# Fitting a Helical Minibinder to Nuclear Transport Factor 2

A tryptophan on a β-strand is the landmark of this site on nuclear transport factor 2 from Bdelloidea. Beside it, helices present a hydrophobic patch with a lysine at one edge. All structures and binding effects described here come from prediction, not laboratory measurement.

Target sequence: MSDFKAIGKAFIDFYYNKFDTGPRDGVAALYEPVNGMMNFNNSDFAKGAQQIAEKLRSLTFQTISHTVSTMDIQPTYDNCILIVVTGALKADNDPPMQFTETFLLRCINNSWLVINNVFRLILHG

Starting binder, 69 residues: MEHEIFLLLQFAVMDIADLNPKNGKKMSKKFEKIKKKFEKADEEEREEIVDELEELLDKVNKLIKKERQ

Here is the predicted structure of the unmutated complex.
């Protein structure tokens, strides 16, 4: 049996732990290095590990914590796993904000890499 | 199941690289060599390579534990 749920959960746990405990630009190594894409609360994406690391370094908060509320994991074509997360984000001393984040992972040369990531704060309106 | 051991090693190698870059580079090279060996291996060889992966994971986890003490 393919263990895509265990893979997805382990990947998310590691991703957020690395993101939250730093250095956060280190998570760029989890992206496909040429074409991996990340939107961080913005319609414009960073593409490739270098741009993604630069984007992550540009974020100005000192502390951050992700708390996962729900996680949906589906296998899909081309050895990919689709993951949709909802939860709460606490940055510095700000009130927690709800977020959603989508990951598309692909197994490439026996490594799991993000090929698409979309992060959004959940706002009224 | 073999996917899970590769994932655990991917994470462990990233962790040791953050804690000790010299050990991280060394373990990353070992992991990459084993991945290439696995890709080219037949089913019988792959069972032996899984044992190699488990040994490497144990070694990397011990290095991480030392760095965190």
């Amino acid at each position: 049996m393919s263990d895509f749920k265990a893979i997805g959960k382990a990947f998310i746990d590691f991703y957020y732990n690395k993101f939250d405990t730093g250095p956060r630009d280190g998570v760029a190594a989890l992206y496909e290095p040429v074409n991996g894409m990340m939107n961080f609360n913005n319609s414009d994406f960073a593409k490739g590990a270098q741009q993604i690391a630069e984007k992550l370094r540009s974020l100005t908060f000192q502390t951050i914590s992700h708390t996962v509320s729900t996680m949906d994991i589906q296998p899909t074509y081309d050895n990919c796993i689709l993951i949709v997360v909802t939860g709460a984000l606490k940055a510095d001393n700000d009130p927690p904000m709800q977020f959603t984040e989508t990951f598309l992972l692909r197994c490439i040369n026996n490594s799991w890499l993000v090929i698409n990531n979309v992060f959004r704060l959940i706002l009224h309106g | 199941m073999e996917h899970e051991i590769f994932l655990l090693l991917q994470f462990a190698v990233m962790d040791i690289a953050d804690l000790n870059p010299k050990n991280g580079k060394k373990m990353s090279k070992k992991f990459e060599k084993i991945k290439k060996k696995f890709e080219k291996a037949d089913e019988e060889e792959r069972e032996e390579i899984v044992d190699e992966l488990e040994e490497l994971l144990d070694k990397v986890n011990k290095l991480i534990k030392k760095e965190r003490q």

The binder has three helices and meets the site mainly through the first. Each variant is compared with the parent sequence, the best design so far. Residues belong to the binder unless labelled as the target's.

## 1. E4->Y + F11->L

On helix 1, E4 has no steady contact, while F11 packs against target A10, F11, F14 and L30. The variant brings a predicted gain and becomes the parent sequence.

Y4 covers target A6 and I7. L11 keeps only target F14, but L7 now reaches target F11 and Q10 packs against target W112. The tyrosine may extend the hydrophobic interface while the smaller leucine lets its neighbours settle.

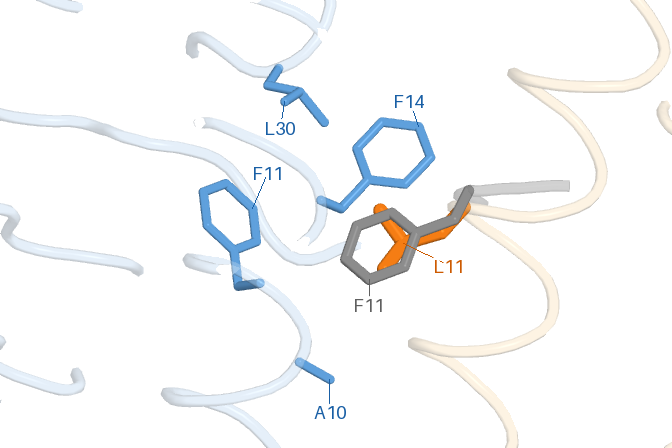
F11->L beside target A10, F11, F14 and L30, with the old side chain gray, the new one orange and target residues blue. These views use one predicted model apiece and draw its polar contacts as dashes; a bond that most other predictions lack is treated as absent in the text.

## 2. E2->V + Q10->E

E2 makes no lasting contact. Q10 rests on target S111 and W112 and hydrogen-bonds to the tryptophan's backbone. The modelled interaction gets much weaker.

V2 stays free, and E10 keeps the hydrogen bond but loses the packing. A charge is probably harder to bury against this strand than a neutral amide.

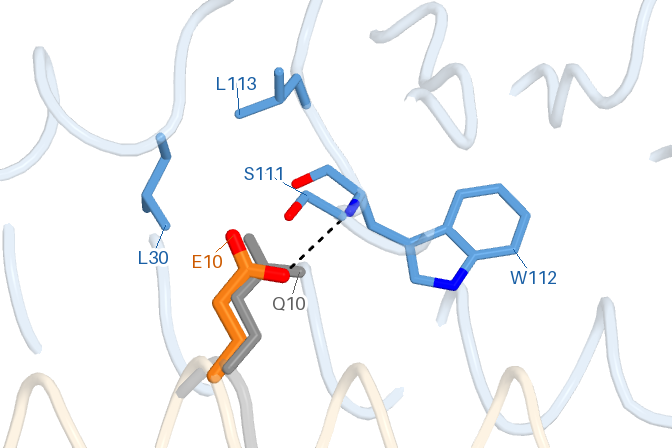
Q10->E with target L30, S111, W112 and L113.

## 3. V13->I + K22->E

Neither V13 on helix 1 nor K22 on helix 2 engages the target. Predicted binding is essentially unchanged, and the parent sequence stays. Both replacements also remain clear of the interface.

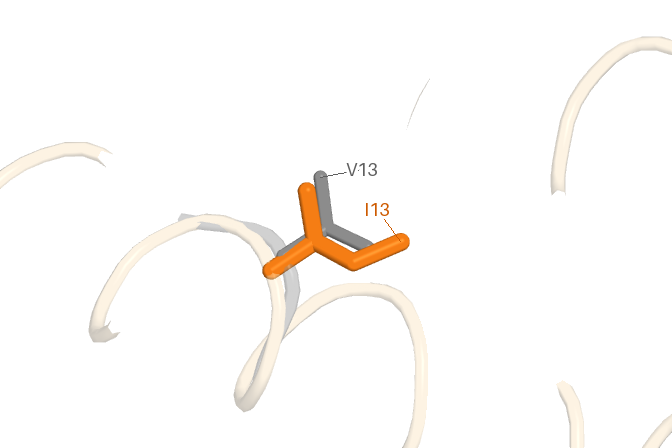
V13->I, with no target residue near enough to draw.

## 4. F6->D + K35->L + E39->D

F6 packs against target N110. On helix 2, K35 touches that residue and hydrogen-bonds to target S111, while E39 grazes target N109 and N110. The variant performs about equally in silico and is not kept.

D6 still meets target N110, but L35 and D39 disengage. New hydrogen bonds join the Y4 backbone to target D3, and R68 to the target T21 backbone. The helix 2 contacts appear dispensable, or at least replaceable.

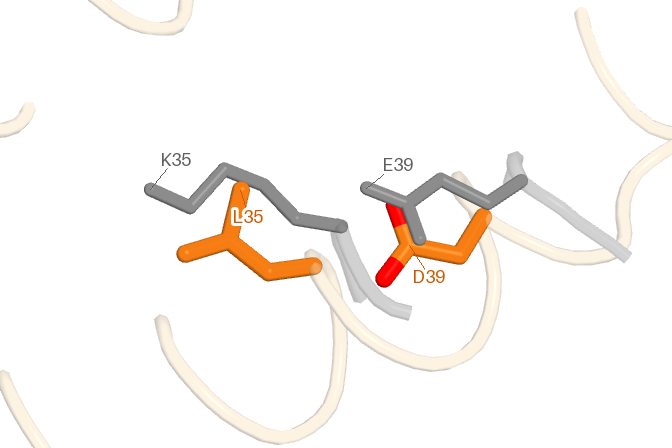
K35->L + E39->D, with the old binder laid onto the new pose and no target residue near enough to draw.

## 5. L9->A + K35->M + E52->M

Of these residues, only K35 touches the target, at N110 and S111. A large predicted loss follows, and the binder cannot be placed reliably. Since leucine was tolerated at position 35, losing the lysine's contacts is not a sufficient explanation.

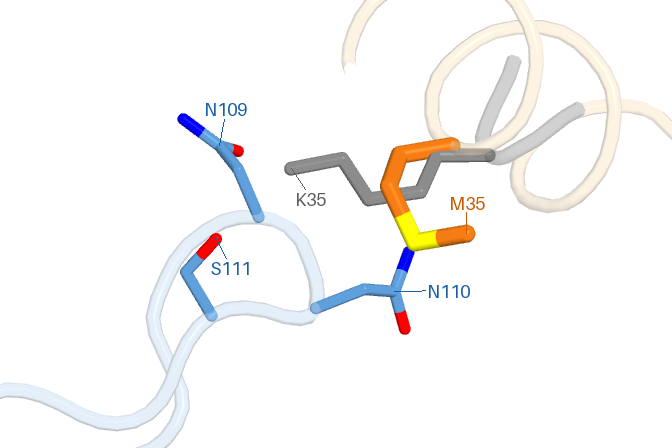
K35->M near target N109, N110 and S111.

## 6. F6->L + K22->E + V60->I

F6 lies against target N110; K22 and helix 3's V60 are off the interface. No appreciable change is predicted, so the parent sequence stands. L6 preserves the contact, again suggesting that it needs no aromatic ring.

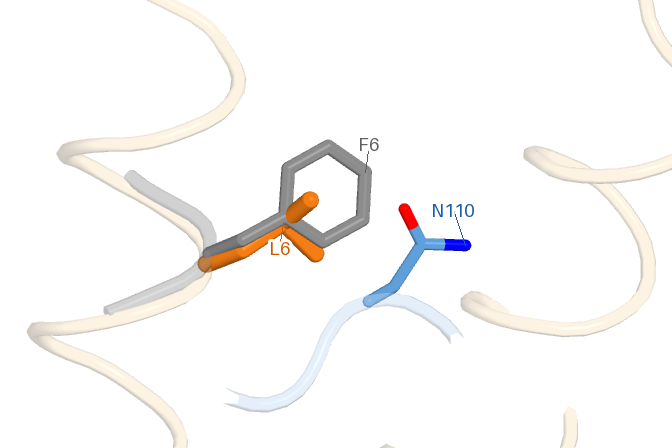
F6->L beside target N110.

## 7. Y4->W + L7->I

Y4 covers target A6 and I7, and L7 nestles against target I7, F11 and W112. This variant is expected to be a far weaker binder.

No dependable pose emerges. Both mutations preserve hydrophobicity, so shape is the likely problem: the indole may be too bulky, or the β-branched isoleucine may fit poorly.

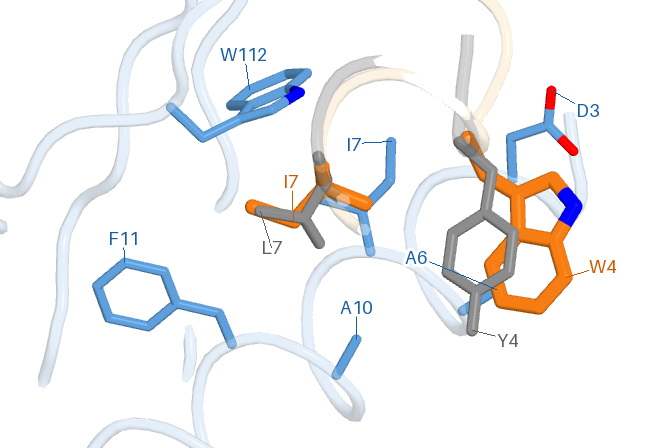
Y4->W + L7->I with target D3, A6, I7, A10, F11 and W112.

## 8. E2->K + L11->F

E2 has no steady partner, and L11 packs against target F14. The pair is predicted to impair binding.

K2 brushes target D3, I7 and W112, and F11 reaches target A10, F11 and F14. However, L7 loses target F11, and Q10 no longer packs against target W112. The larger ring may gain its contacts at its neighbours' expense.

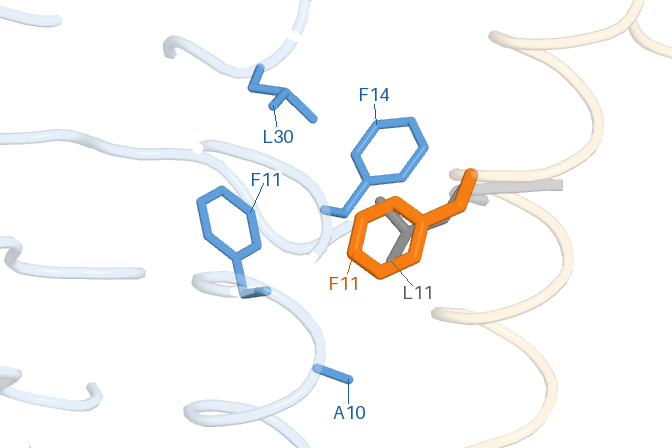
L11->F among target A10, F11, F14 and L30.

## 9. L11->I + D15->V + E39->F

L11 and D15 both lean on target F14, while E39 skims target N109 and N110. The variant underperforms badly in silico.

I11 adds target A10, V15 scarcely reaches target F14, and F39 finds no partner. The β-branched residues may unsettle helix 1, and valine removes a negative charge near target K18.

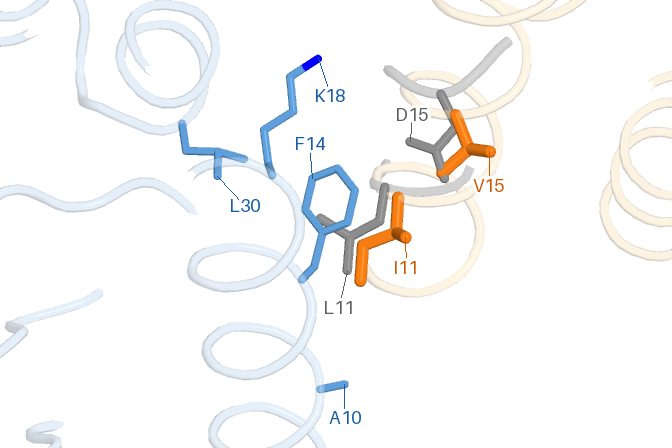
L11->I + D15->V with target A10, F14, K18 and L30.

## 10. F6->I + L11->F

F6 contacts target N110, and L11 contacts target F14. The result is a predicted loss.

I6 keeps target N110, which F38 now touches too, and F11 spreads across target A10, F11, F14 and L30. The same L7 and Q10 packing disappears as in variant 8. That recurrence implicates the phenylalanine, although neither variant tests it alone.

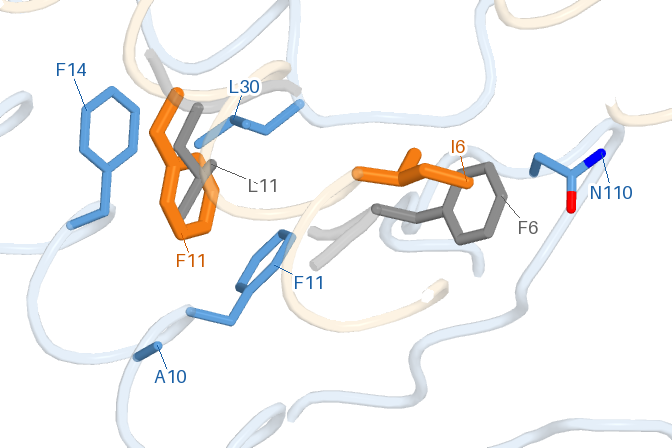
F6->I + L11->F with target A10, F11, F14, L30 and N110.

## 11. Y4->K + F6->Y

Y4 sits on target A6 and I7, and F6 on target N110. The modelled interaction weakens sharply, leaving the pose uncertain. Position 6 has accepted varied side chains, so the likelier cause is putting a charged lysine against the nonpolar patch.

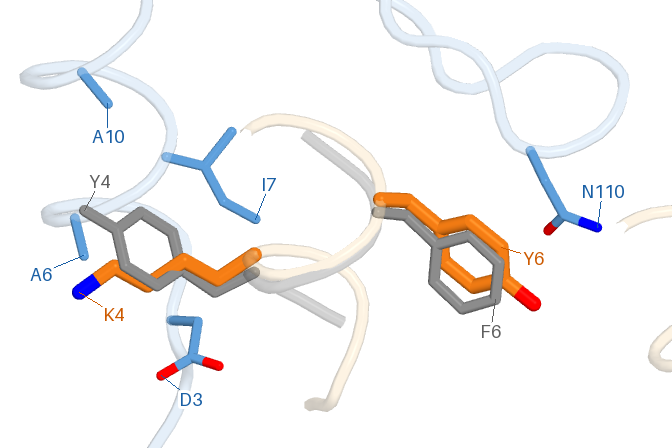
Y4->K + F6->Y with target D3, A6, I7, A10 and N110.

## 12. H3->G + N61->Q

Neither H3, near the start of helix 1, nor N61 on helix 3 has a steady contact. The variant outperforms the parent sequence in silico and replaces it.

G3 lightly touches target D3, I7 and W112, while Q61 remains free. Removing the histidine side chain may let the helix tip approach more closely, though a contribution from Q61 cannot be excluded.

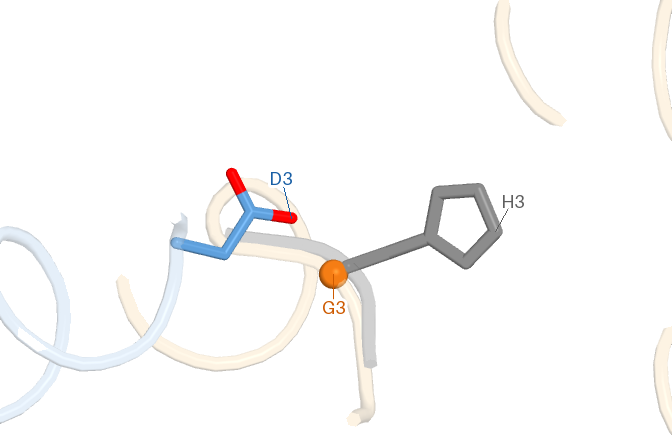
H3->G near target D3.

## 13. I5->V + D18->E

I5 is off the interface, and D18 forms a salt bridge with target K18. Predicted binding holds level, and neither mutation is carried forward. V5 makes no contact and E18 keeps the bridge, so either acid seems able to reach the lysine.

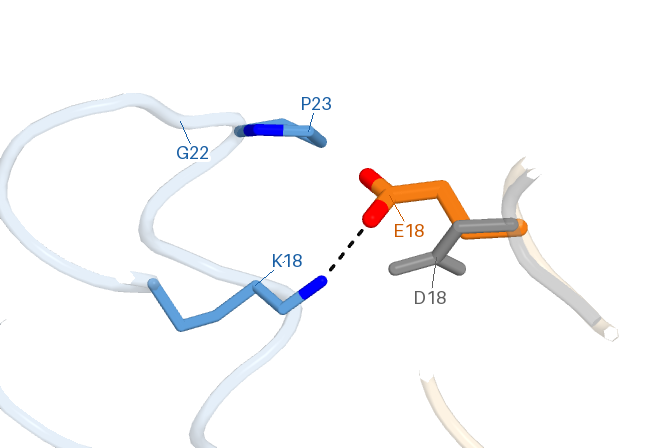
D18->E with target K18, G22 and P23.

## 14. E2->K + F6->Q

E2 is unengaged, while F6 packs against target N110. The mutations are predicted to impair binding severely.

K2 has no steady partner, and Q6 keeps the packing and adds a hydrogen bond to the target N110 backbone. These contacts do not explain the loss. One possibility is that lysine interacts unfavourably with the positive end of the helix dipole.

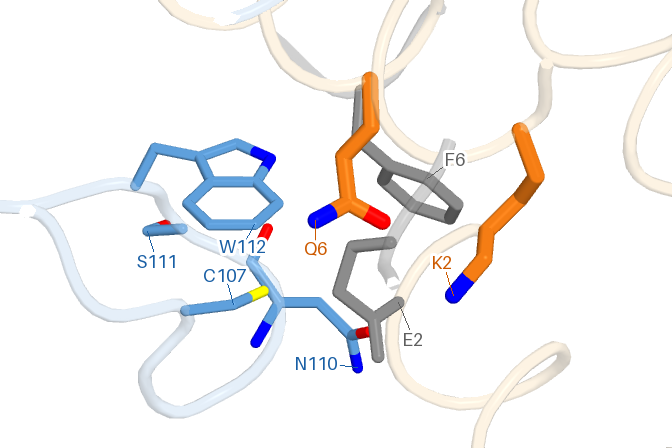
E2->K + F6->Q with target C107, N110, S111 and W112.

## 15. D15->L + D18->E + L57->R

D15 touches target F14, D18 pairs with target K18, and L57 on helix 3 has no target contact. A much weaker binder is expected.

E18 retains the salt bridge, but neither L15 nor R57 engages the target. Because E18 was tolerated earlier, suspicion falls on the lost aspartate or on arginine disturbing the binder's own packing.

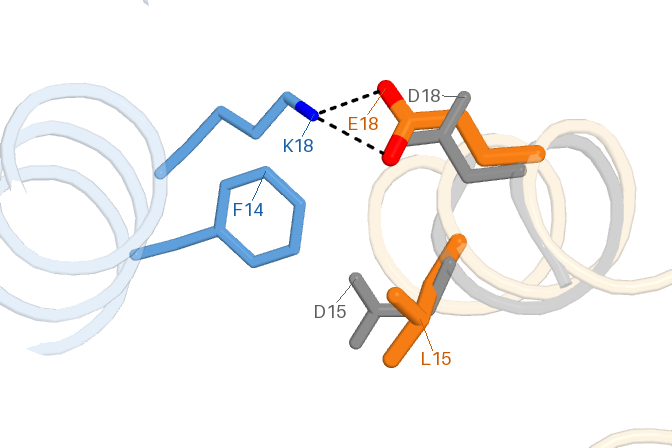
D15->L + D18->E with target F14 and K18.

## 16. L11->V + K35->D

L11 rests on target F14, and K35 meets target N110 and S111. The predicted loss is large, with no trustworthy pose. Valine may be too short and too poor a helix former, or the charge reversal at position 35 may be responsible.

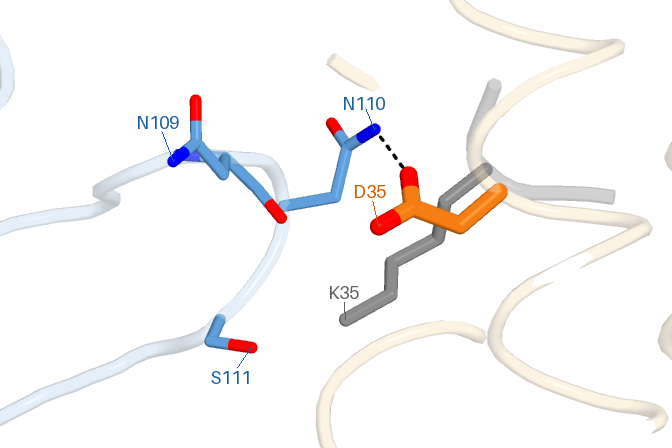
K35->D near target N109, N110 and S111.

## 17. F6->H + L9->A + D18->E

F6 contacts target N110, L9 is off the interface, and D18 bridges to target K18. The modelled interaction gets stronger, making this the new parent sequence.

H6 keeps target N110, A9 stays free, and E18 adds packing to its salt bridge. L7 gains target A10 and R68 hydrogen-bonds to the target T21 backbone, while K35 lets go. The binder seems to reseat slightly, but no single mutation can take the credit.

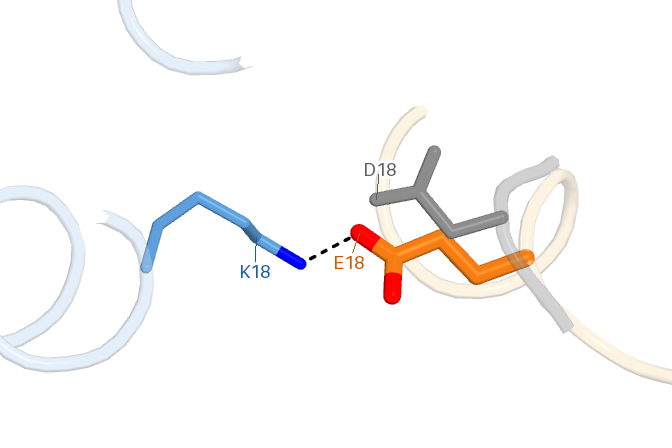
D18->E beside target K18.

## 18. D15->L + L57->R

In this parent sequence, D15 packs against target F14 and forms a salt bridge with target K18; L57 touches neither. The variant falls far behind in silico.

L15 keeps the packing but cannot form the bridge, R57 grazes target A10, and R68 loses its bond to target T21. As in variant 15, a missing acid or a disturbed helical bundle could be the cause.

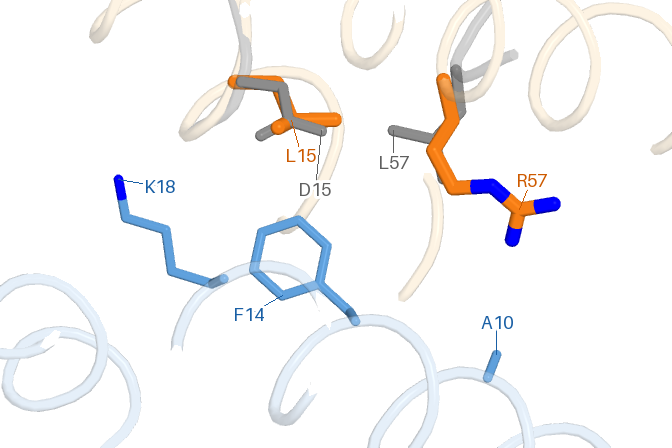
D15->L + L57->R with target A10, F14 and K18.

## 19. E32->N + K37->R + R46->Y

E32 and K37 on helix 2 and R46 on helix 3 all lack steady target contacts. Predicted binding drops steeply, and no reliable pose is found. Interface contacts offer no explanation; the binder's fold may be affected.

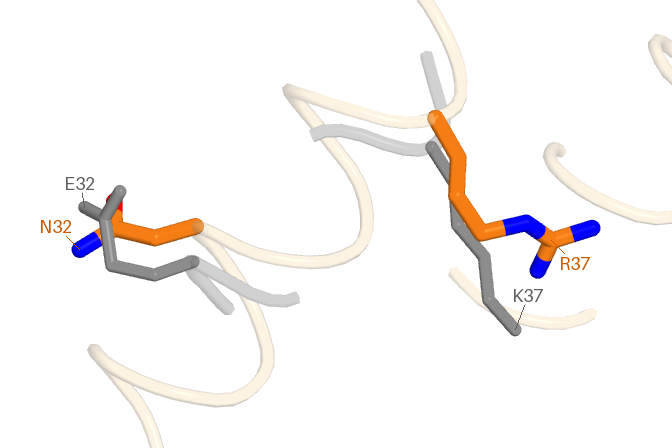
E32->N + K37->R, with the variant laid onto the earlier pose and no target residue near enough to draw.

## The resulting design

Variant 17 is the best overall, carrying H3->G + E4->Y + F6->H + L9->A + F11->L + D18->E + N61->Q. It is expected to be a far stronger binder than the starting design, and its interface is predicted with confidence.

Final sequence: MEGYIHLLAQLAVMDIAELNPKNGKKMSKKFEKIKKKFEKADEEEREEIVDELEELLDKVQKLIKKERQ

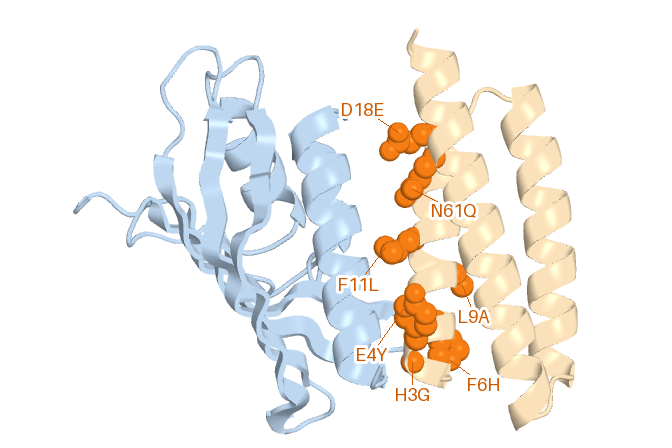
The final complex, with the target pale blue, the binder pale orange and side chains that differ from the start as orange spheres.

## What this target wants

The predictions favor one helix laid across the hydrophobic patch, with Y4 on target A6 and I7, and L7 among target I7, A10, F11 and W112. Target F14 suits leucine at position 11, alongside M14, which was never varied and also reaches target L30.

At the strand, the models favor neutral Q10 for packing and hydrogen bonding to target W112, whose contacts also include a hydrogen bond from the backbone of the small G3. Position 6 accepts several side chains against target N110. At the other end, acids at positions 15 and 18 pair with target K18, and R68 hydrogen-bonds to target T21.

Although mutations were always tested in combination, the predictions argue against charge at positions 4 and 10, β-branching at 7 and 11, and phenylalanine at 11. They also discourage hydrophobic replacements for D15 and arginine at 57. Extra contacts at one position can cost its neighbours theirs, and even residues away from the interface need care.